Designing a nanobody against the FAD-binding domain of a flavohemoprotein

The target is the FAD-binding FR-type domain of the flavohemoprotein from Photorhabdus laumondii subsp. laumondii: RGLRPFRINRKEVKSEVICSFEFAPQDGGKVMDYKPGQYLSIYLQDDSFANREIRQYSLTAAPNGSSYRIAIKREPQGIVSNHMHDKMQEGDTVWLTAPRGDFFLD

The starting nanobody, numbered sequentially rather than by an antibody scheme, is: QVQLVESGGGLVQVGGSLRLSCVVSGSVDNLPILGWYRQAPGKRREMVADILESGITNYAGSVKGRFTISRDNAKKTSYLQMNNVKPEDTGVYYCRLDNLRQYWGQGTQVTVSS

Every structure and outcome described here is a computed prediction, and none comes from an experiment.

Does a binder carrying p.Ile56Asn, p.Asn58Trp and p.Leu100Trp retain less affinity than the starting design? Yes, it is predicted to retain less. In the starting binder's CDR2, Ile56 rests against target Asp27 and Asn58 against target Arg7, while Leu100 in CDR3 nestles among target Leu3, Tyr43, Arg52 and Trp95. The variant has no reliable placement on the target. Two bulky tryptophans may be hard to accommodate, but this step cannot single out a cause, and the starting design remains the current lead.

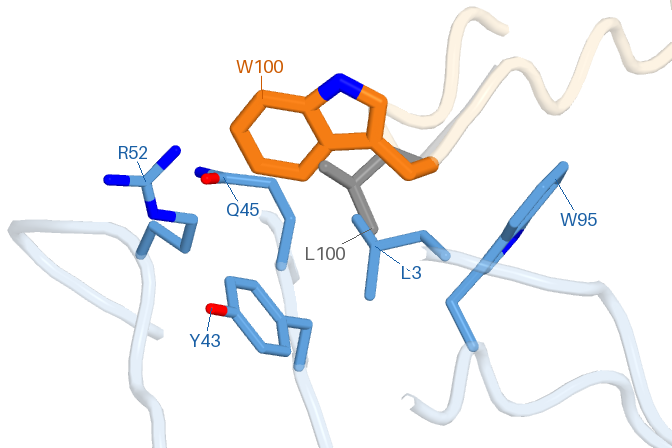
The p.Leu100Trp mutation, with the old side chain in gray, the new one in orange, and target Leu3, Tyr43, Gln45, Arg52 and Trp95 in blue. These views use one predicted model apiece and draw its polar contacts as dashes; the text follows the consensus of the predictions, so the two can differ.

Would you agree that p.Arg96Asn makes a better binder than the current lead? The prediction disagrees: it binds far worse. Binder Arg96, at the base of CDR3, only grazes target Thr93, yet with asparagine there the complex cannot be modelled with confidence. So light a contact does not explain the loss. The arginine may help through its charge or by supporting the loop, and it stays.

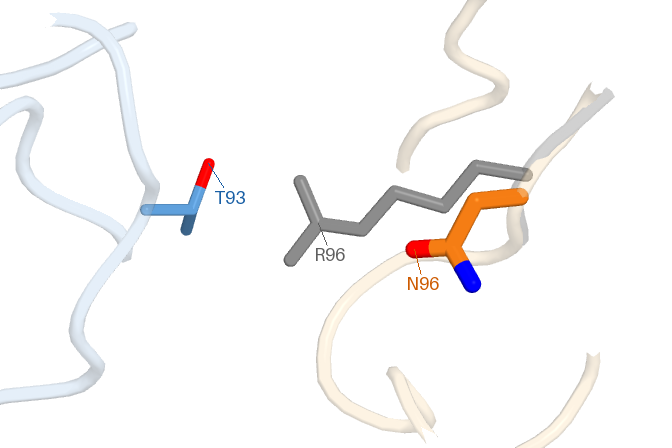
The p.Arg96Asn variant laid onto the earlier design's pose, beside target Thr93.

If we swap in p.Leu100Gly, does the binder hold the target any differently? Yes, its predicted hold is much weaker. Glycine removes the side chain that lies against target Leu3, Tyr43, Arg52 and Trp95, and no dependable pose remains. Leucine probably anchors CDR3 by covering this largely nonpolar patch, whereas glycine would leave it bare and make the loop more flexible.

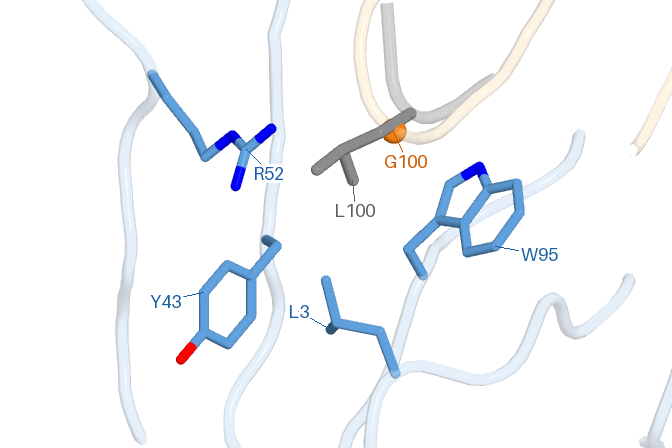
The p.Leu100Gly mutation, with target Leu3, Tyr43, Arg52 and Trp95.

Should we expect p.Asp29Ser to boost binding? Yes, a boost is predicted. Neither aspartate nor serine at this CDR1 position keeps a lasting contact with the target, so the contacts leave the gain unexplained. Removing a negative charge might suit a target surface with several acidic residues, or serine might settle the loop. Ser29 becomes part of the current lead.

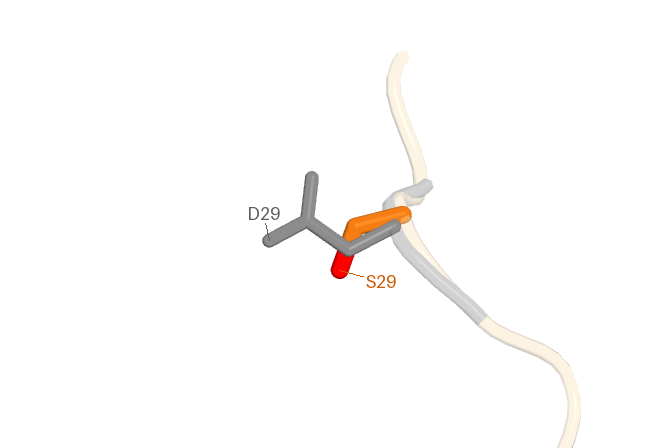
The p.Asp29Ser mutation, with no target residue close enough to be drawn.

If the binder carried p.Ile33Phe, would its binding get stronger? No, it is predicted to weaken sharply. Ile33 in the binder's CDR1 lies against target Pro5 and Trp95, and the phenylalanine variant finds no convincing position. Both side chains are hydrophobic, so the likely difficulty is shape: a broad, rigid ring may not fit where the compact isoleucine does.

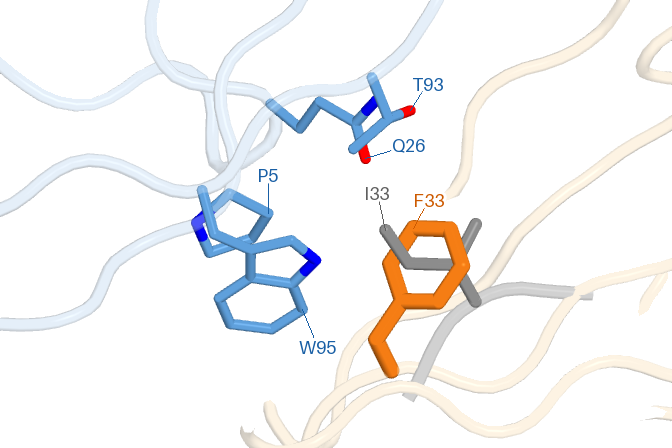
The p.Ile33Phe mutation, with target Pro5, Gln26, Thr93 and Trp95.

Does p.Ile56Met affect how the binder binds? It seems to: predicted binding falls steeply. Binder Ile56 leans on target Asp27, and methionine keeps that contact while also reaching target Gly28. Touching more of the target is therefore no guarantee of improvement. The contacts do not account for the fall, though the branched isoleucine may hold CDR2 in shape better than a flexible methionine.

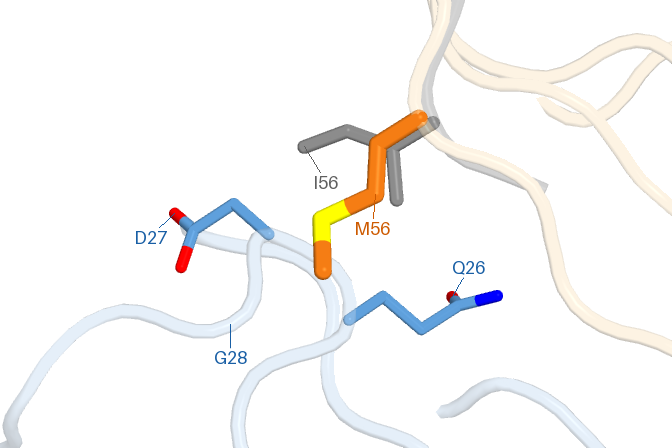
The p.Ile56Met mutation, with target Gln26, Asp27 and Gly28.

With Ser29 now in place, does the p.Leu100Gly variant retain less affinity than the current lead? Yes, its computed affinity is lower. This time there is a pose to inspect: binder Gly100 merely brushes target Gln45 and Trp95, and the packing against target Leu3, Tyr43 and Arg52 is gone. Framework Arg44 of the binder also stops resting on target Gln89. Glycine loses in both backgrounds, which supports an anchoring role for leucine.

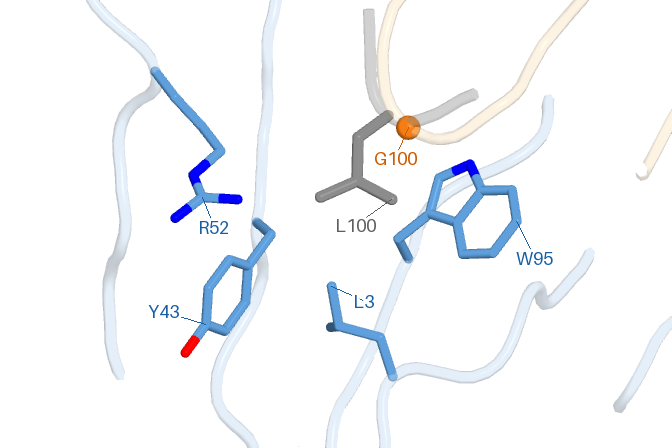
The p.Leu100Gly mutation in the Ser29 background, with target Leu3, Tyr43, Arg52 and Trp95.

Is it fair to claim that p.Leu52Asn makes a better binder? Yes, it is predicted to bind better. Leu52 in the binder's CDR2 packs against target Gln26 and Asp27, whereas asparagine gives up Asp27 and adds a hydrogen bond to Gln26. Nearby, binder Ile33 gains contact with target Gln26, the backbone of binder Ile56 hydrogen-bonds to the same residue, and binder Asn58 hydrogen-bonds to target Arg7. The salt bridge from binder Asp50 to target Arg7 is lost. An amide can both donate and accept hydrogen bonds, so it plausibly suits this polar loop better than leucine, and Asn52 joins the current lead.

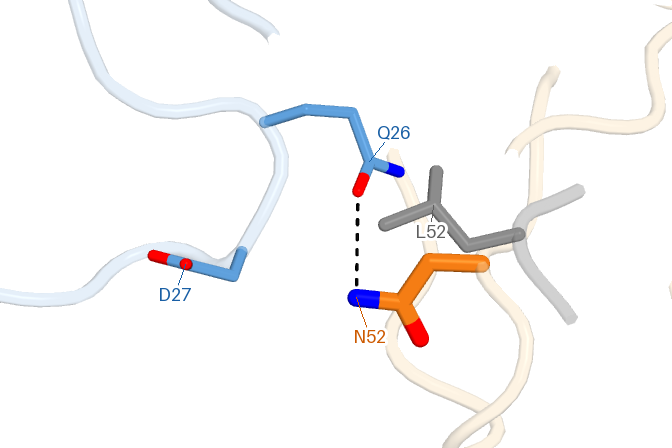
The p.Leu52Asn mutation, with target Gln26 and Asp27.

Does swapping in p.Arg96Trp change the binder's grip? Yes, the modelled grip is far poorer. Binder Arg96 has only a glancing contact with target Thr93, and tryptophan leaves the complex without a trustworthy pose. A small polar residue and a large aromatic one have now both done badly here, suggesting that arginine supplies something its direct contact does not reveal.

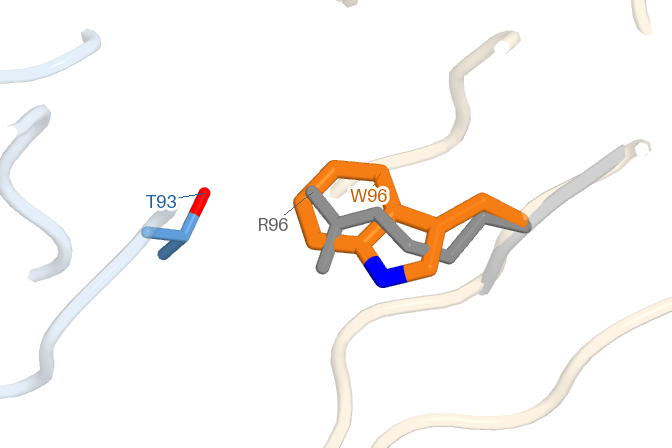
The p.Arg96Trp variant laid onto the earlier design's pose, beside target Thr93.

Should we expect a boost from p.Pro32Tyr, p.Ile56Thr and p.Asn99Ser together? No, the prediction is a large decline. In the current lead, binder Pro32 packs against target Trp95 and binder Asn99 skims it, while binder Ile56 rests on target Asp27 and bonds through its backbone to target Gln26. The variant cannot be placed with any certainty. Losing the rigid proline could reshape CDR1, but the other mutations could equally be responsible.

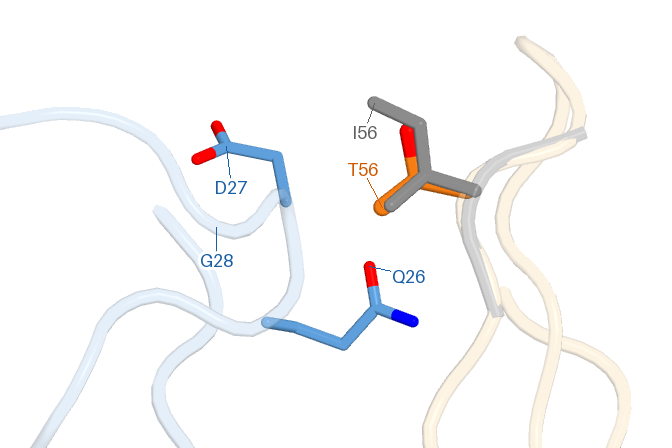
The p.Ile56Thr mutation, with the variant laid onto the earlier design's pose near target Gln26, Asp27 and Gly28.

Would binding get stronger with p.Ile56Arg, p.Asn58Asp and p.Asp98Val? No, it is expected to become much weaker. Binder Arg56 touches target Gly28 in place of Gln26 and Asp27. Binder Asp58 forms a salt bridge with target Arg7, as does binder Asp50, but position 58 loses its hydrogen bond to the target's Gln26 backbone, and binder Asn52 loses its bond to Gln26 too. In CDR3, Val98 keeps the aspartate's packing on target Thr93 but not its contacts with target Trp95. Among other shifts, framework Met47 leaves target Gly91. The new salt bridges may be poor compensation for dismantling the network around Gln26, although no mutation is tested alone.

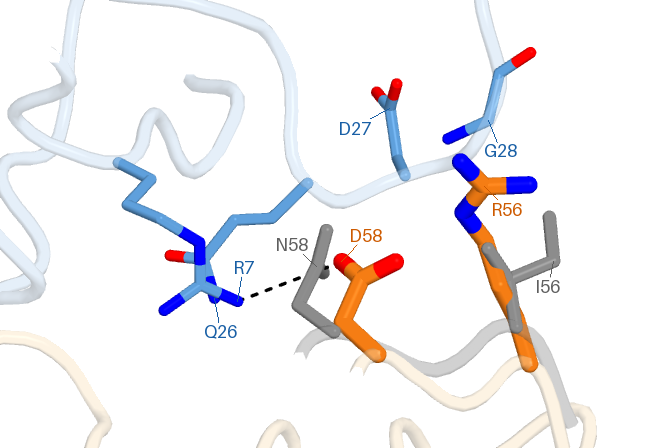
The p.Ile56Arg and p.Asn58Asp mutations, with target Arg7, Gln26, Asp27 and Gly28.

Do p.Ile33Phe, p.Asp50Glu and p.Asn99Arg together affect binding? They seem to: predicted binding weakens greatly. In the current lead, binder Ile33 sits against target Pro5 and Gln26, binder Asp50 hydrogen-bonds to target Gln26, and binder Asn99 lightly meets target Trp95. All three side chains grow, and no credible pose emerges. Phe33 is already costly by itself and could be enough to explain this, so we learn little about the other two.

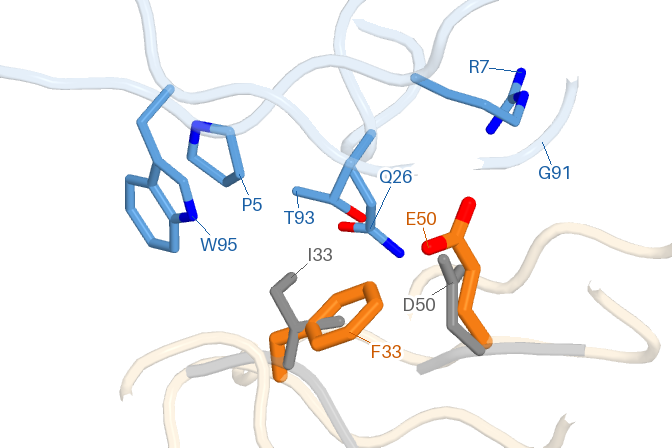
The p.Ile33Phe and p.Asp50Glu mutations, with the variant laid onto the earlier design's pose near target Pro5, Arg7, Gln26 and Trp95.

Does the variant with p.Ile56Leu, p.Asn58Tyr and p.Leu100Tyr retain less affinity than the current lead? Yes, less is predicted. Binder Leu56 still touches target Asp27 but lacks the backbone bond to target Gln26. Binder Tyr58 packs against target Arg7 without the hydrogen bonds asparagine makes, and Tyr100 keeps only target Trp95 among the leucine's partners. Binder Asp50 trades target Gln26 for a salt bridge with Arg7, and framework Arg45 and Met47 let go of target Gln89 and Gly91, respectively. The loss is probably spread over several of these sites.

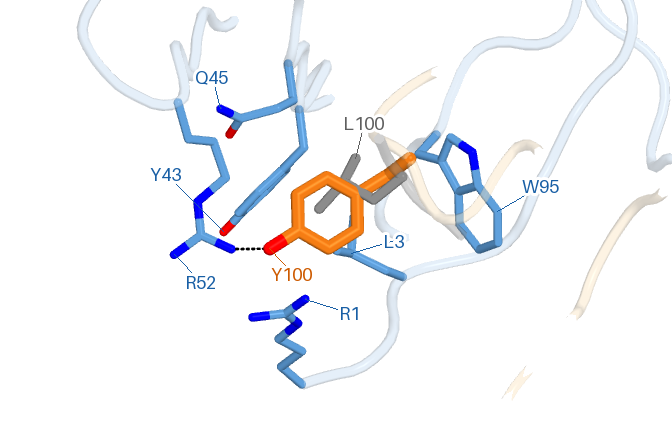
The p.Leu100Tyr mutation, with target Arg1, Leu3, Tyr43, Gln45, Arg52 and Trp95.

Would you agree that p.Asp98Asn, p.Leu100Ile and p.Arg101Pro make a better binder? The model disagrees, predicting far worse binding. Binder Asn98 keeps a hydrogen bond to target Trp95 but loses its packing there and on Thr93. Binder Ile100 meets target Leu3, Gln45 and Trp95 while missing Tyr43 and Arg52. Binder Pro101 hardly reaches target Gln45 and cannot replace the arginine's salt bridge to target Asp47. Framework Tyr37, Arg45 and Met47 also lose contacts, and binder Arg44 comes near the like-charged target Lys87. Together these changes suggest that the altered CDR3 unseats the wider interface.

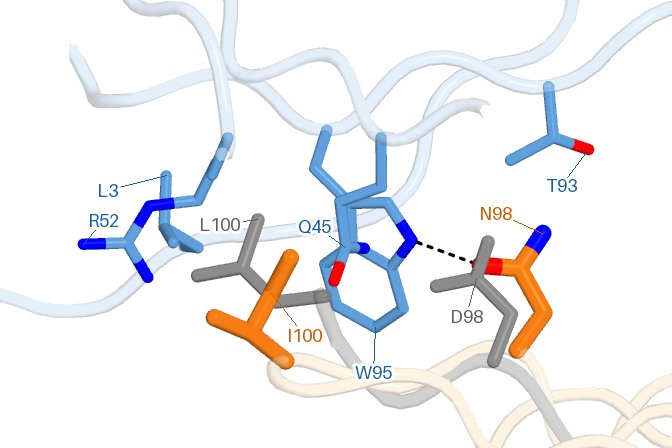
The p.Leu100Ile and p.Asp98Asn mutations, with the old binder laid onto the new pose near target Leu3, Gln45, Arg52, Thr93 and Trp95.

If we swap in p.Ile51Val, p.Asp98Leu and p.Asn99Asp, does the binder hold on any differently? Yes, it is predicted to hold on better. Val51 in CDR2 grazes target Gln26 just as isoleucine does. Binder Leu98 still packs on target Thr93 and, though no longer packing on target Trp95, hydrogen-bonds to it through the backbone. Binder Asp99 turns a faint contact with Trp95 into another backbone hydrogen bond and forms a salt bridge with target Arg1, while binder Gln102 gains a bond to the target's Thr93 backbone. Moving the negative charge one position along plausibly pairs it with Arg1 and seats CDR3 against this strand. The credit cannot be divided, and all three mutations enter the current lead.

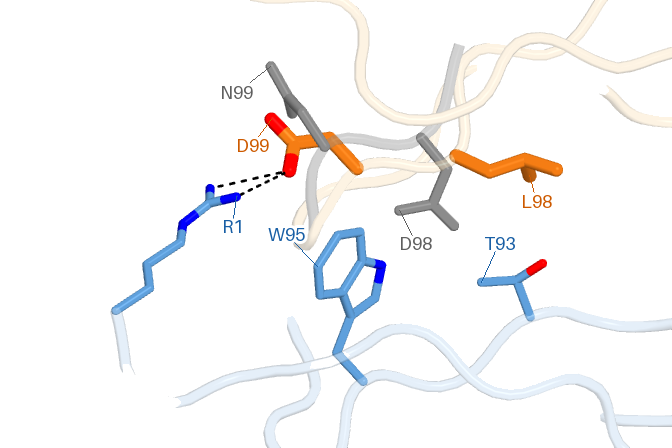
The p.Asp98Leu and p.Asn99Asp mutations, with target Arg1, Thr93 and Trp95.

Should we expect p.Arg101His to boost binding? No, a steep decline is predicted. Binder Arg101 lies along target Gln45 and forms a salt bridge with target Asp47, and the histidine variant yields no reliable pose. Histidine is shorter and mostly uncharged at neutral pH, so it probably cannot sustain that pairing. This fits the poor showing of the variant containing Pro101, and arginine stays.

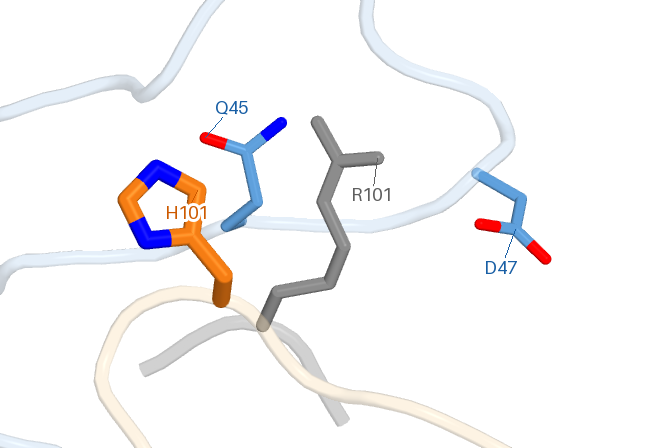
The p.Arg101His mutation, with target Gln45 and Asp47.

The best design overall carries p.Asp29Ser, p.Ile51Val, p.Leu52Asn, p.Asp98Leu and p.Asn99Asp. It is predicted to bind far better than the starting nanobody, with a confidently modelled interface, and its sequence is: QVQLVESGGGLVQVGGSLRLSCVVSGSVSNLPILGWYRQAPGKRREMVADVNESGITNYAGSVKGRFTISRDNAKKTSYLQMNNVKPEDTGVYYCRLLDLRQYWGQGTQVTVSS

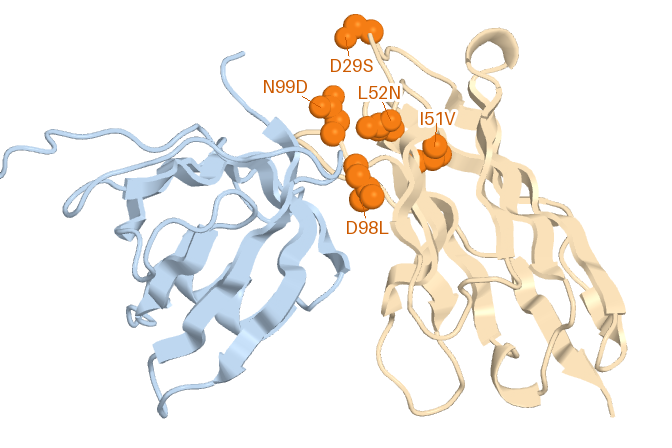
The whole final complex, with the target in pale blue, the binder in pale orange and the side chains that differ from the start as orange spheres.

What, then, does this target want from a binder? Around target Trp95, the predictions favor leucine at binder position 100 to cover the patch shared with Leu3, Tyr43 and Arg52, flanked by matching charges: Asp99 for target Arg1 and Arg101 for target Asp47. Backbone bonds from binder Leu98 and Asp99 to target Trp95 accompany these, and compact Pro32 and Ile33 in CDR1 rest on target Trp95 and Pro5, respectively. Around target Gln26 and Arg7, the predictions favor short hydrogen-bonding side chains at binder positions 50, 52 and 58, with isoleucine kept at 56. Framework Tyr37, Arg45 and Met47 complete the interface against target Asp92, Gln89 and Gly91, and binder Ser29 and Arg96 are favored despite little or no direct contact.

The predictions argue against phenylalanine at binder position 33, methionine at 56, glycine at 100, and replacing arginine at 96 or 101. Aromatic rings at 58 and 100 also look unpromising, though they appear only in combinations, as do the added salt bridges to target Arg7 that come at the expense of hydrogen bonds to target Gln26.